# Side-chain swaps in a nanobody against an arrestin-like protein

## The starting design

The starting design is a 116-residue nanobody that sits across several strands and an adjoining loop of its target, an arrestin-like N-terminal domain-containing protein from Chloroflexota. All structures and binding effects described here are computed, not measured.

Target: MAGANIEVTLQGGETIGTVKRFAPGDVVRGEVLAVPDGDLKSRRLVARLQWRTEGRGDIDRKVIEEMVLMEGPMQAGMPYQYSFQFTLPNEPWSYAGHYISIVWEVEAAIDIPFGRDPKGSQSFILSPLAEKADIW

Starting binder: EVQLVESGGGQVETGGSLRLSCQASGSLDNLRVAAWFRQRPGKEREFVATILIRSNGKTYGSSVKGRFTISRDNAKSTVYLQMNSLKPEDTAVYYCYAVEPFGNSWGQGTQVTVSS

This is the structural model for those sequences.
């Protein structure tokens, strides 16, 4: 029924081509913008620090940390903007392999109890090796 | 922080039309969202129309859908609200609102008065 446009913007980091890189232990800061297509009653807007696998086979996903940005009713067309920050763990590092890749992201979602959650995400590179990030 | 200046308000008869303009101090491409809100006499500020800058997606409040159109002109750094089939209930101060990465701004407002 009602959906939302959700965008995640990351602040800081080293820009490598079209993506940002952060080192293990860095604090990733950013903002979530959510604009509902319809009125939403008493919902949670959350941000998740997570990584997932890509490649051949099933997708594995690991949520490292979740942050509730706001809870309450949301009005259609209203832009809801909230900041987040997450401290990055030491592992796993981002990896671009021929058969499997590890992709880090911050995902924002509106938590819908009985439906599909509207979502938006922004990927980034977690790696201690600044010069090597371009090979992704 | 973007500055916003509204213009185009005034008095108009029921059934008339009016176009509001909101000039931004910088490129519209620096914005995430541009929107119009209004505050009717004795009421709280309410959503009128929103345009998402990247997707050009548009959303309208239920009371204005079909009558009002939000648009933009990037060359003039201006967001518009075309208001057609105006009703006395549309009488309000209309505010431009913009969302930037890590910030947001309101205009000063422009009065629209719709007479019977």
């Amino acid at each position: 029924m009602a959906g939302a446009n959700i965008e995640v913007t990351l602040q800081g980091g080293e820009t490598i081509g079209t993506v940002k890189r952060f080192a293990p232990g860095d604090v990733v800061r950013g903002e979530v913008l959510a604009v509902p297509d319809g009125d939403l009653k008493s919902r949670r807007l959350v941000a998740r620090l997570q990584w997932r696998t890509e490649g051949r086979g099933d997708i594995d996903r690991k949520v490292i940390e979740e942050m509730v940005l706001m809870e309450g009713p949301m009005q259609a067309g209203m832009p809801y903007q909230y900041s987040f920050q997450f401290t990055l763990p030491n592992e796993p590092w981002s990896y671009a392999g021929h058969y499997i890749s590890i992709v880090w992201e911050v995902e924002a979602a509106i938590d819908i109890p009985f439906g599909r959650d509207p979502k938006g995400s922004q990927s980034f590179i977690l790696s201690p090796l600044a010069e090597k990030a371009d090979i992704w | 922080e973007v500055q916003l200046v509204e213009s185009g308000g005034g008095q108009v008869e029921t059934g008339g039309s009016l176009r509001l303009s909101c000039q931004a101090s910088g490129s519209l491409d620096n914005l995430r969202v541009a929107a119009w809100f209004r505050q009717r006499p004795g009421k709280e500020r309410e959503f009128v129309a929103t345009i998402l800058i990247r997707s050009n997606g548009k959303t309208y409040g239920s009371s204005v859908k079909g009558r009002f159109t939000i648009s933009r002109d990037n060359a003039k750094s201006t967001v518009y609200l075309q208001m057609n089939s105006l009703k006395p209930e549309d009488t309000a101060v209309y505010y431009c609102y913009a969302v930037e990465p890590f910030g947001n701004s309101w205009g000063q407002g422009t009065q629209v008065t719709v007479s019977s």

Numbering runs sequentially along each chain, without an antibody scheme. Residues belong to the binder unless marked as the target's.

In CDR1, Arg32 forms a salt bridge with target Glu7 and a hydrogen bond to target Thr9, while Val33 rests against target Leu33 and Pro79. In CDR2, Thr50 hydrogen-bonds to the backbone of target Gly77, in a loop also touched by framework residues Phe37 and Phe47. In CDR3, Phe102 lies across target Thr9, Gln11, Gly30 and Glu31, with a backbone hydrogen bond to the last.

## L52W

Variant L52W has lower predicted affinity than the starting design and is dropped. Leu52, in CDR2, touches target Asn5 and Val35. Tryptophan keeps both and adds target Glu7 and Leu33, but Phe102 loses its backbone hydrogen bond. The bulky ring may gain contacts at the expense of the wider fit.

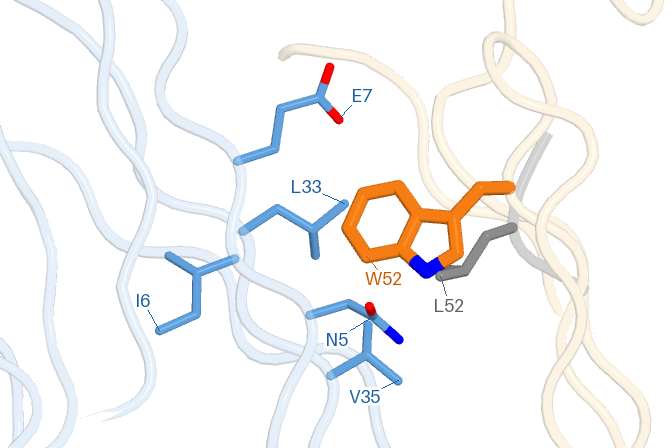
L52W, with the old side chain in gray, the new in orange, and target residues including Asn5, Glu7, Leu33 and Val35 in blue. Dashes in these pictures mark polar contacts in a single prediction; the text goes by what most predictions agree on, which may be fewer bonds.

## T50Q

If T50Q is made, binding is likely to be far poorer, so threonine stays. Thr50 reaches the backbone of target Gly77 with a short side chain, whereas the glutamine variant cannot be placed reliably. Glutamine can also form hydrogen bonds, but may be too long for this space.

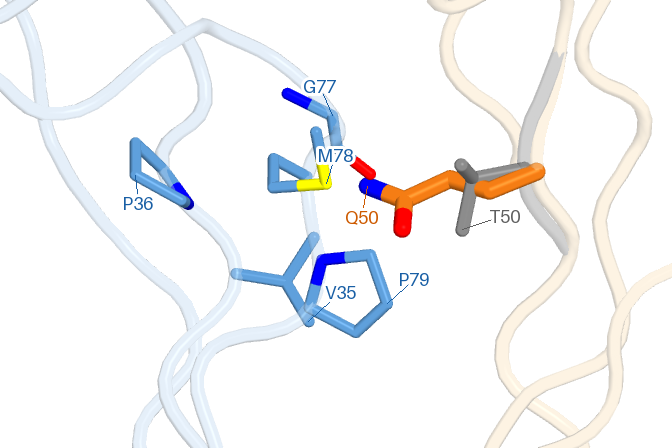
T50Q laid onto the earlier design's pose, near target Val35, Gly77, Met78 and Pro79.

## T59N

In predicted binding, the T59N variant is essentially unchanged, and it is not kept. Both small polar residues touch target Gly77 from CDR2. Elsewhere, Gly103 gains a backbone hydrogen bond to target Gln81, without evident benefit.

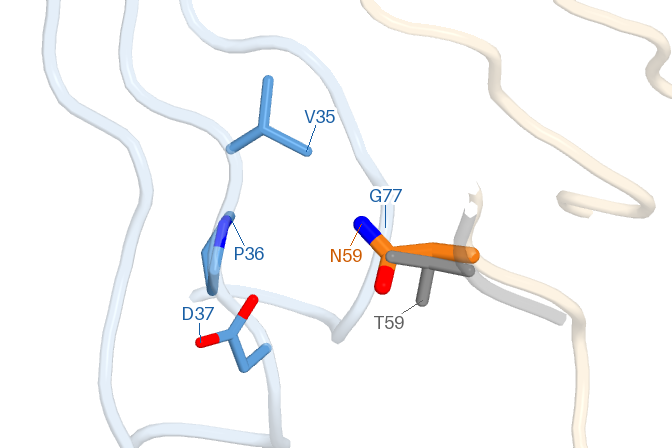
T59N near target Val35, Pro36, Asp37 and Gly77.

## P101A

The P101A variant's computed affinity decreases, so proline stays. Pro101, in CDR3, only grazes target Glu31 and Gln81, and alanine grazes these plus target Thr9. However, Val99 leaves target Pro79, Phe102 loses its backbone hydrogen bond, and Phe47 shifts from target Ala76 to Met78. Proline restricts the backbone, so its role may be to shape the loop.

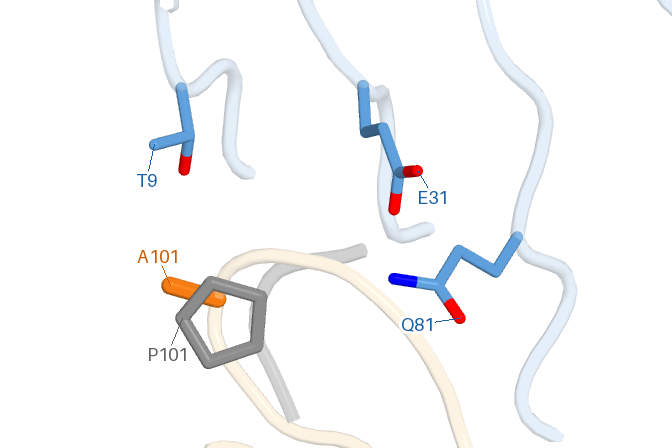
P101A near target Thr9, Glu31 and Gln81.

## Y97I

Once Y97I is made, the binder is expected to grip more loosely than the best design so far, and the swap is dropped. Tyr97, at the base of CDR3, rests on target Pro79, while isoleucine finds no lasting contact. Val33 also loses that proline, and Phe102 loses target Gly30 and its backbone hydrogen bond. Aromatic rings pair well with proline, which may explain the preference.

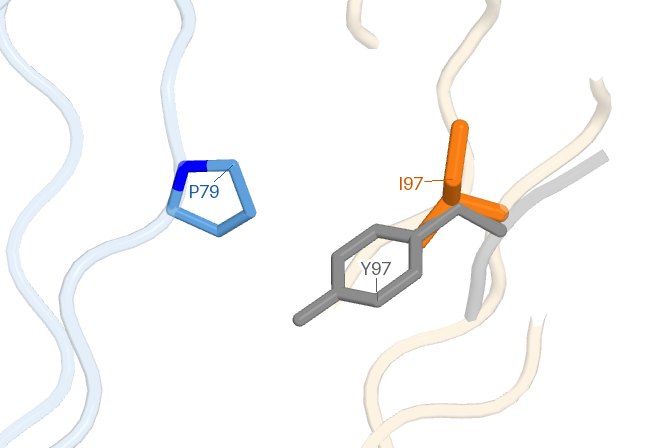
Y97I beside target Pro79.

## T50R

Variant T50R has much lower predicted affinity and is rejected. Threonine's hydroxyl, which bonds to target Gly77, is gone, and no dependable binding arrangement emerges. Long, charged arginine probably crowds the target loop.

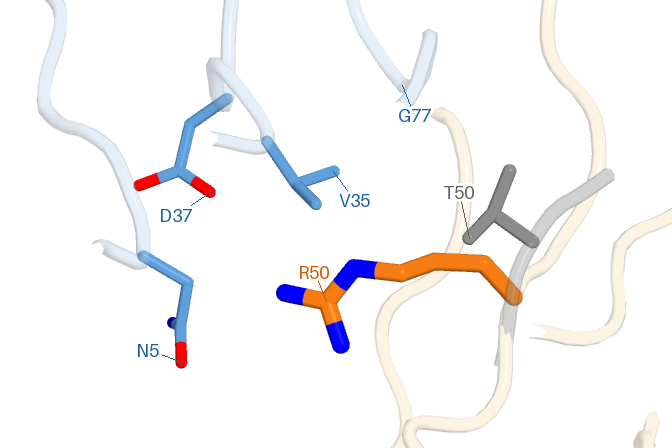
T50R near target Asn5, Val35, Asp37 and Gly77.

## V33P and P101V

If V33P and P101V are made together, binding is likely to be far poorer, so neither is kept. Val33 originally touches target Leu33 and Pro79, and Pro101 has only faint contacts. The variant's placement is uncertain. Adding one proline and removing another could reshape both CDR1 and CDR3, but their effects cannot be separated.

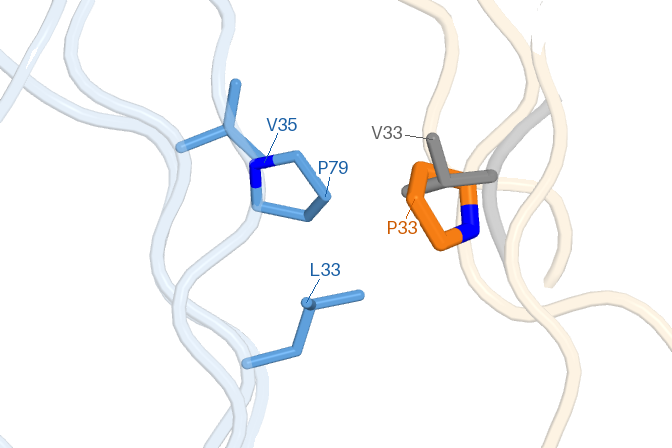
V33P near target Leu33, Val35 and Pro79.

## T50K and F102L

In modelled binding, the variant with T50K and F102L is severely impaired, and it is discarded. It removes both the hydroxyl that meets target Gly77 and the aromatic ring covering the target strands. Its new contacts are too uncertain to read, and this pair alone cannot show which swap matters.

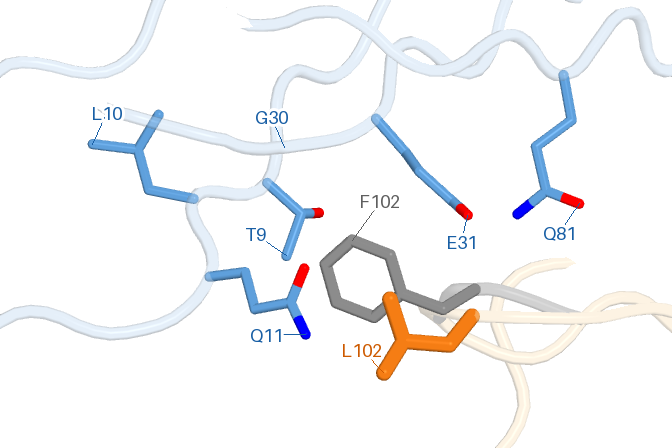
F102L laid onto the earlier design's pose, near target Thr9, Gln11, Gly30 and Glu31.

## T50K

With T50K alone, predicted affinity decreases sharply, leaving the starting sequence as the best design so far. Again, no trustworthy pose replaces the one with threonine bonded to target Gly77. Lysine thus suffices for a large loss, and F102L's effect remains unknown. Glutamine, arginine and lysine are all longer than threonine, suggesting a limit on size.

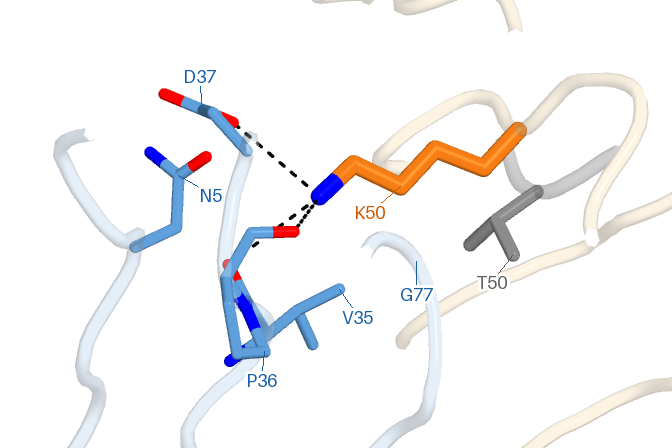
T50K near target Asn5, Val35, Asp37 and Gly77.

## L52Y

With L52Y, the binder is expected to hold the target less tightly, so leucine stays. Leucine fits against target Asn5 and Val35, but the tyrosine variant's position is unresolved. Together with L52W, this suggests that large aromatic rings fit poorly here.

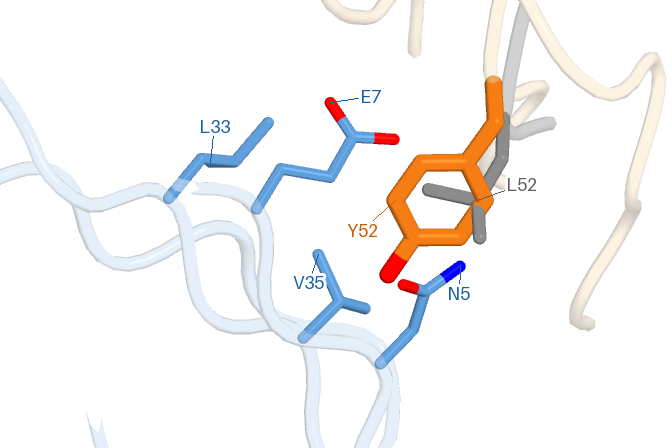
L52Y near target Asn5, Glu7, Leu33 and Val35.

## N104R

Variant N104R has higher predicted affinity and becomes the best design so far. Asn104, in CDR3, merely brushes target Gln81, whereas the longer arginine hydrogen-bonds to it, a plausible source of the gain. Phe47 also trades target Ala76 for Gln75 and Met78. Val99 leaves target Pro79 and Phe102 loses its backbone hydrogen bond, as with P101A, so those losses alone do not decide an outcome.

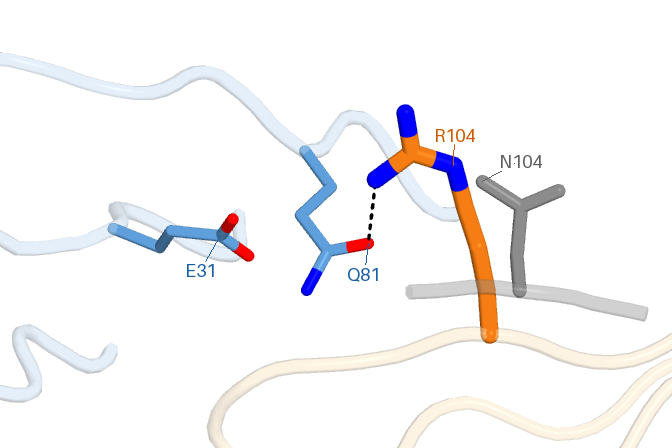
N104R near target Glu31 and Gln81.

## P101Q

If P101Q is added to the N104R design, binding is likely to be far poorer, and the swap is dropped. Proline lightly touches target Thr9, Glu31 and Gln81, while glutamine presses against that threonine and makes a backbone hydrogen bond to it. These contacts do not explain the loss. As with alanine, the loop may need proline's rigidity.

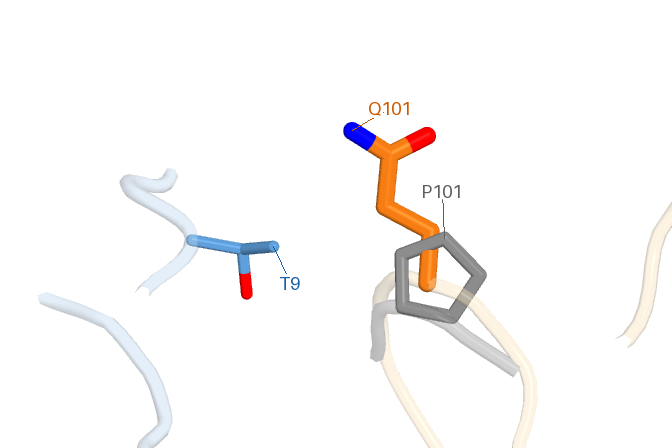
P101Q beside target Thr9.

## G57K

Predicted binding is improved in the G57K variant, and the swap is carried forward with N104R. Gly57, in CDR2, has no persistent target contact. Lysine forms a salt bridge with target Asp37, suggesting that its length and positive charge suit this acidic spot.

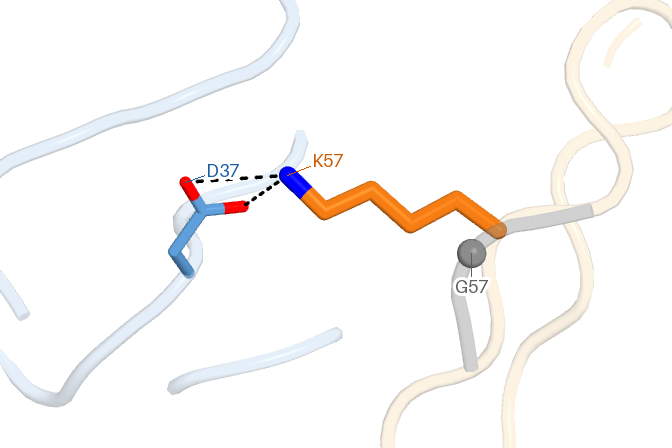
G57K beside target Asp37.

## T59W and G103L

With T59W and G103L together, computed affinity increases, and both join the best design so far. Thr59 at this stage touches target Ala76 and Gly77. Tryptophan extends that coverage to target Val35 and Asp37 and hydrogen-bonds to the latter's backbone. In CDR3, Gly103 skims target Gln81, and leucine adds only a faint touch on target Glu31.

Elsewhere, Arg54 gains a salt bridge with target Glu7, and Lys57 a hydrogen bond to target Asn5. The broad indole ring offers a plausible explanation, but neither swap is tested alone.

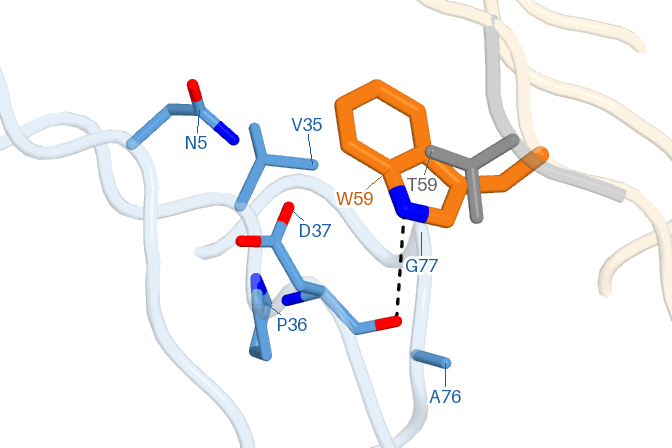
T59W near target Val35, Asp37, Ala76 and Gly77.

## L103K

Once L103K is made, the binder is expected to grip about as tightly as the best design so far, so leucine stays. Leucine brushes target Glu31 and Gln81, and lysine only the latter, forming no salt bridge. Such slight contact may explain why either side chain is tolerated.

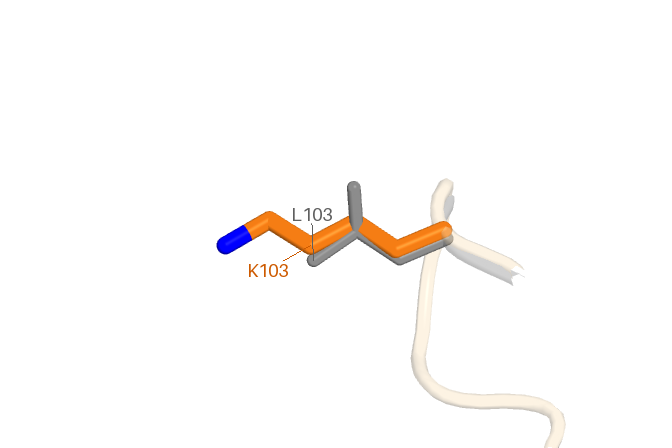
L103K, with no target residue close enough to be drawn.

## The final design

The best design overall carries G57K, T59W, G103L and N104R. Its predicted binding is far better than the starting design's, and its interface is modelled with confidence.

Final binder: EVQLVESGGGQVETGGSLRLSCQASGSLDNLRVAAWFRQRPGKEREFVATILIRSNKKWYGSSVKGRFTISRDNAKSTVYLQMNSLKPEDTAVYYCYAVEPFLRSWGQGTQVTVSS

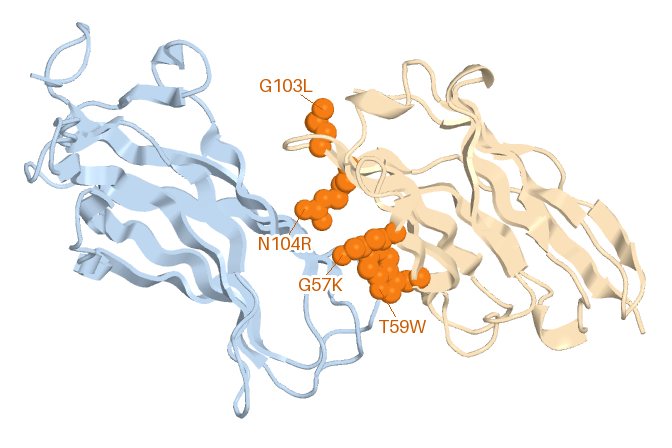
The final complex, with the target in pale blue, the binder in pale orange, and side chains that differ from the start as orange spheres.

## What this target wants from a binder

The predictions favor compact side chains in the middle of the interface: Thr50 bonding to the backbone of target Gly77, Leu52 on target Asn5 and Val35, and Val33 and Val99 on target Leu33. Aromatic residues surround them. Phe37, Phe47, Trp59 and Tyr97 line the target loop from Gln75 to Pro79, while Phe102 covers the strands around target Thr9 and Glu31.

They also favor long, basic side chains that reach polar partners. Arg32 and Arg54 pair with target Glu7. Lys57 first meets target Asp37 and ends up bonded to target Asn5. Arg104 bonds to target Gln81 when introduced, although that bond is not among the final design's main contacts. Position 103 accepts leucine or lysine.

The predictions argue against long side chains at position 50, large aromatics at 52, isoleucine in place of the ring at 97, and replacing Pro101, which appears to matter despite scarcely touching the target.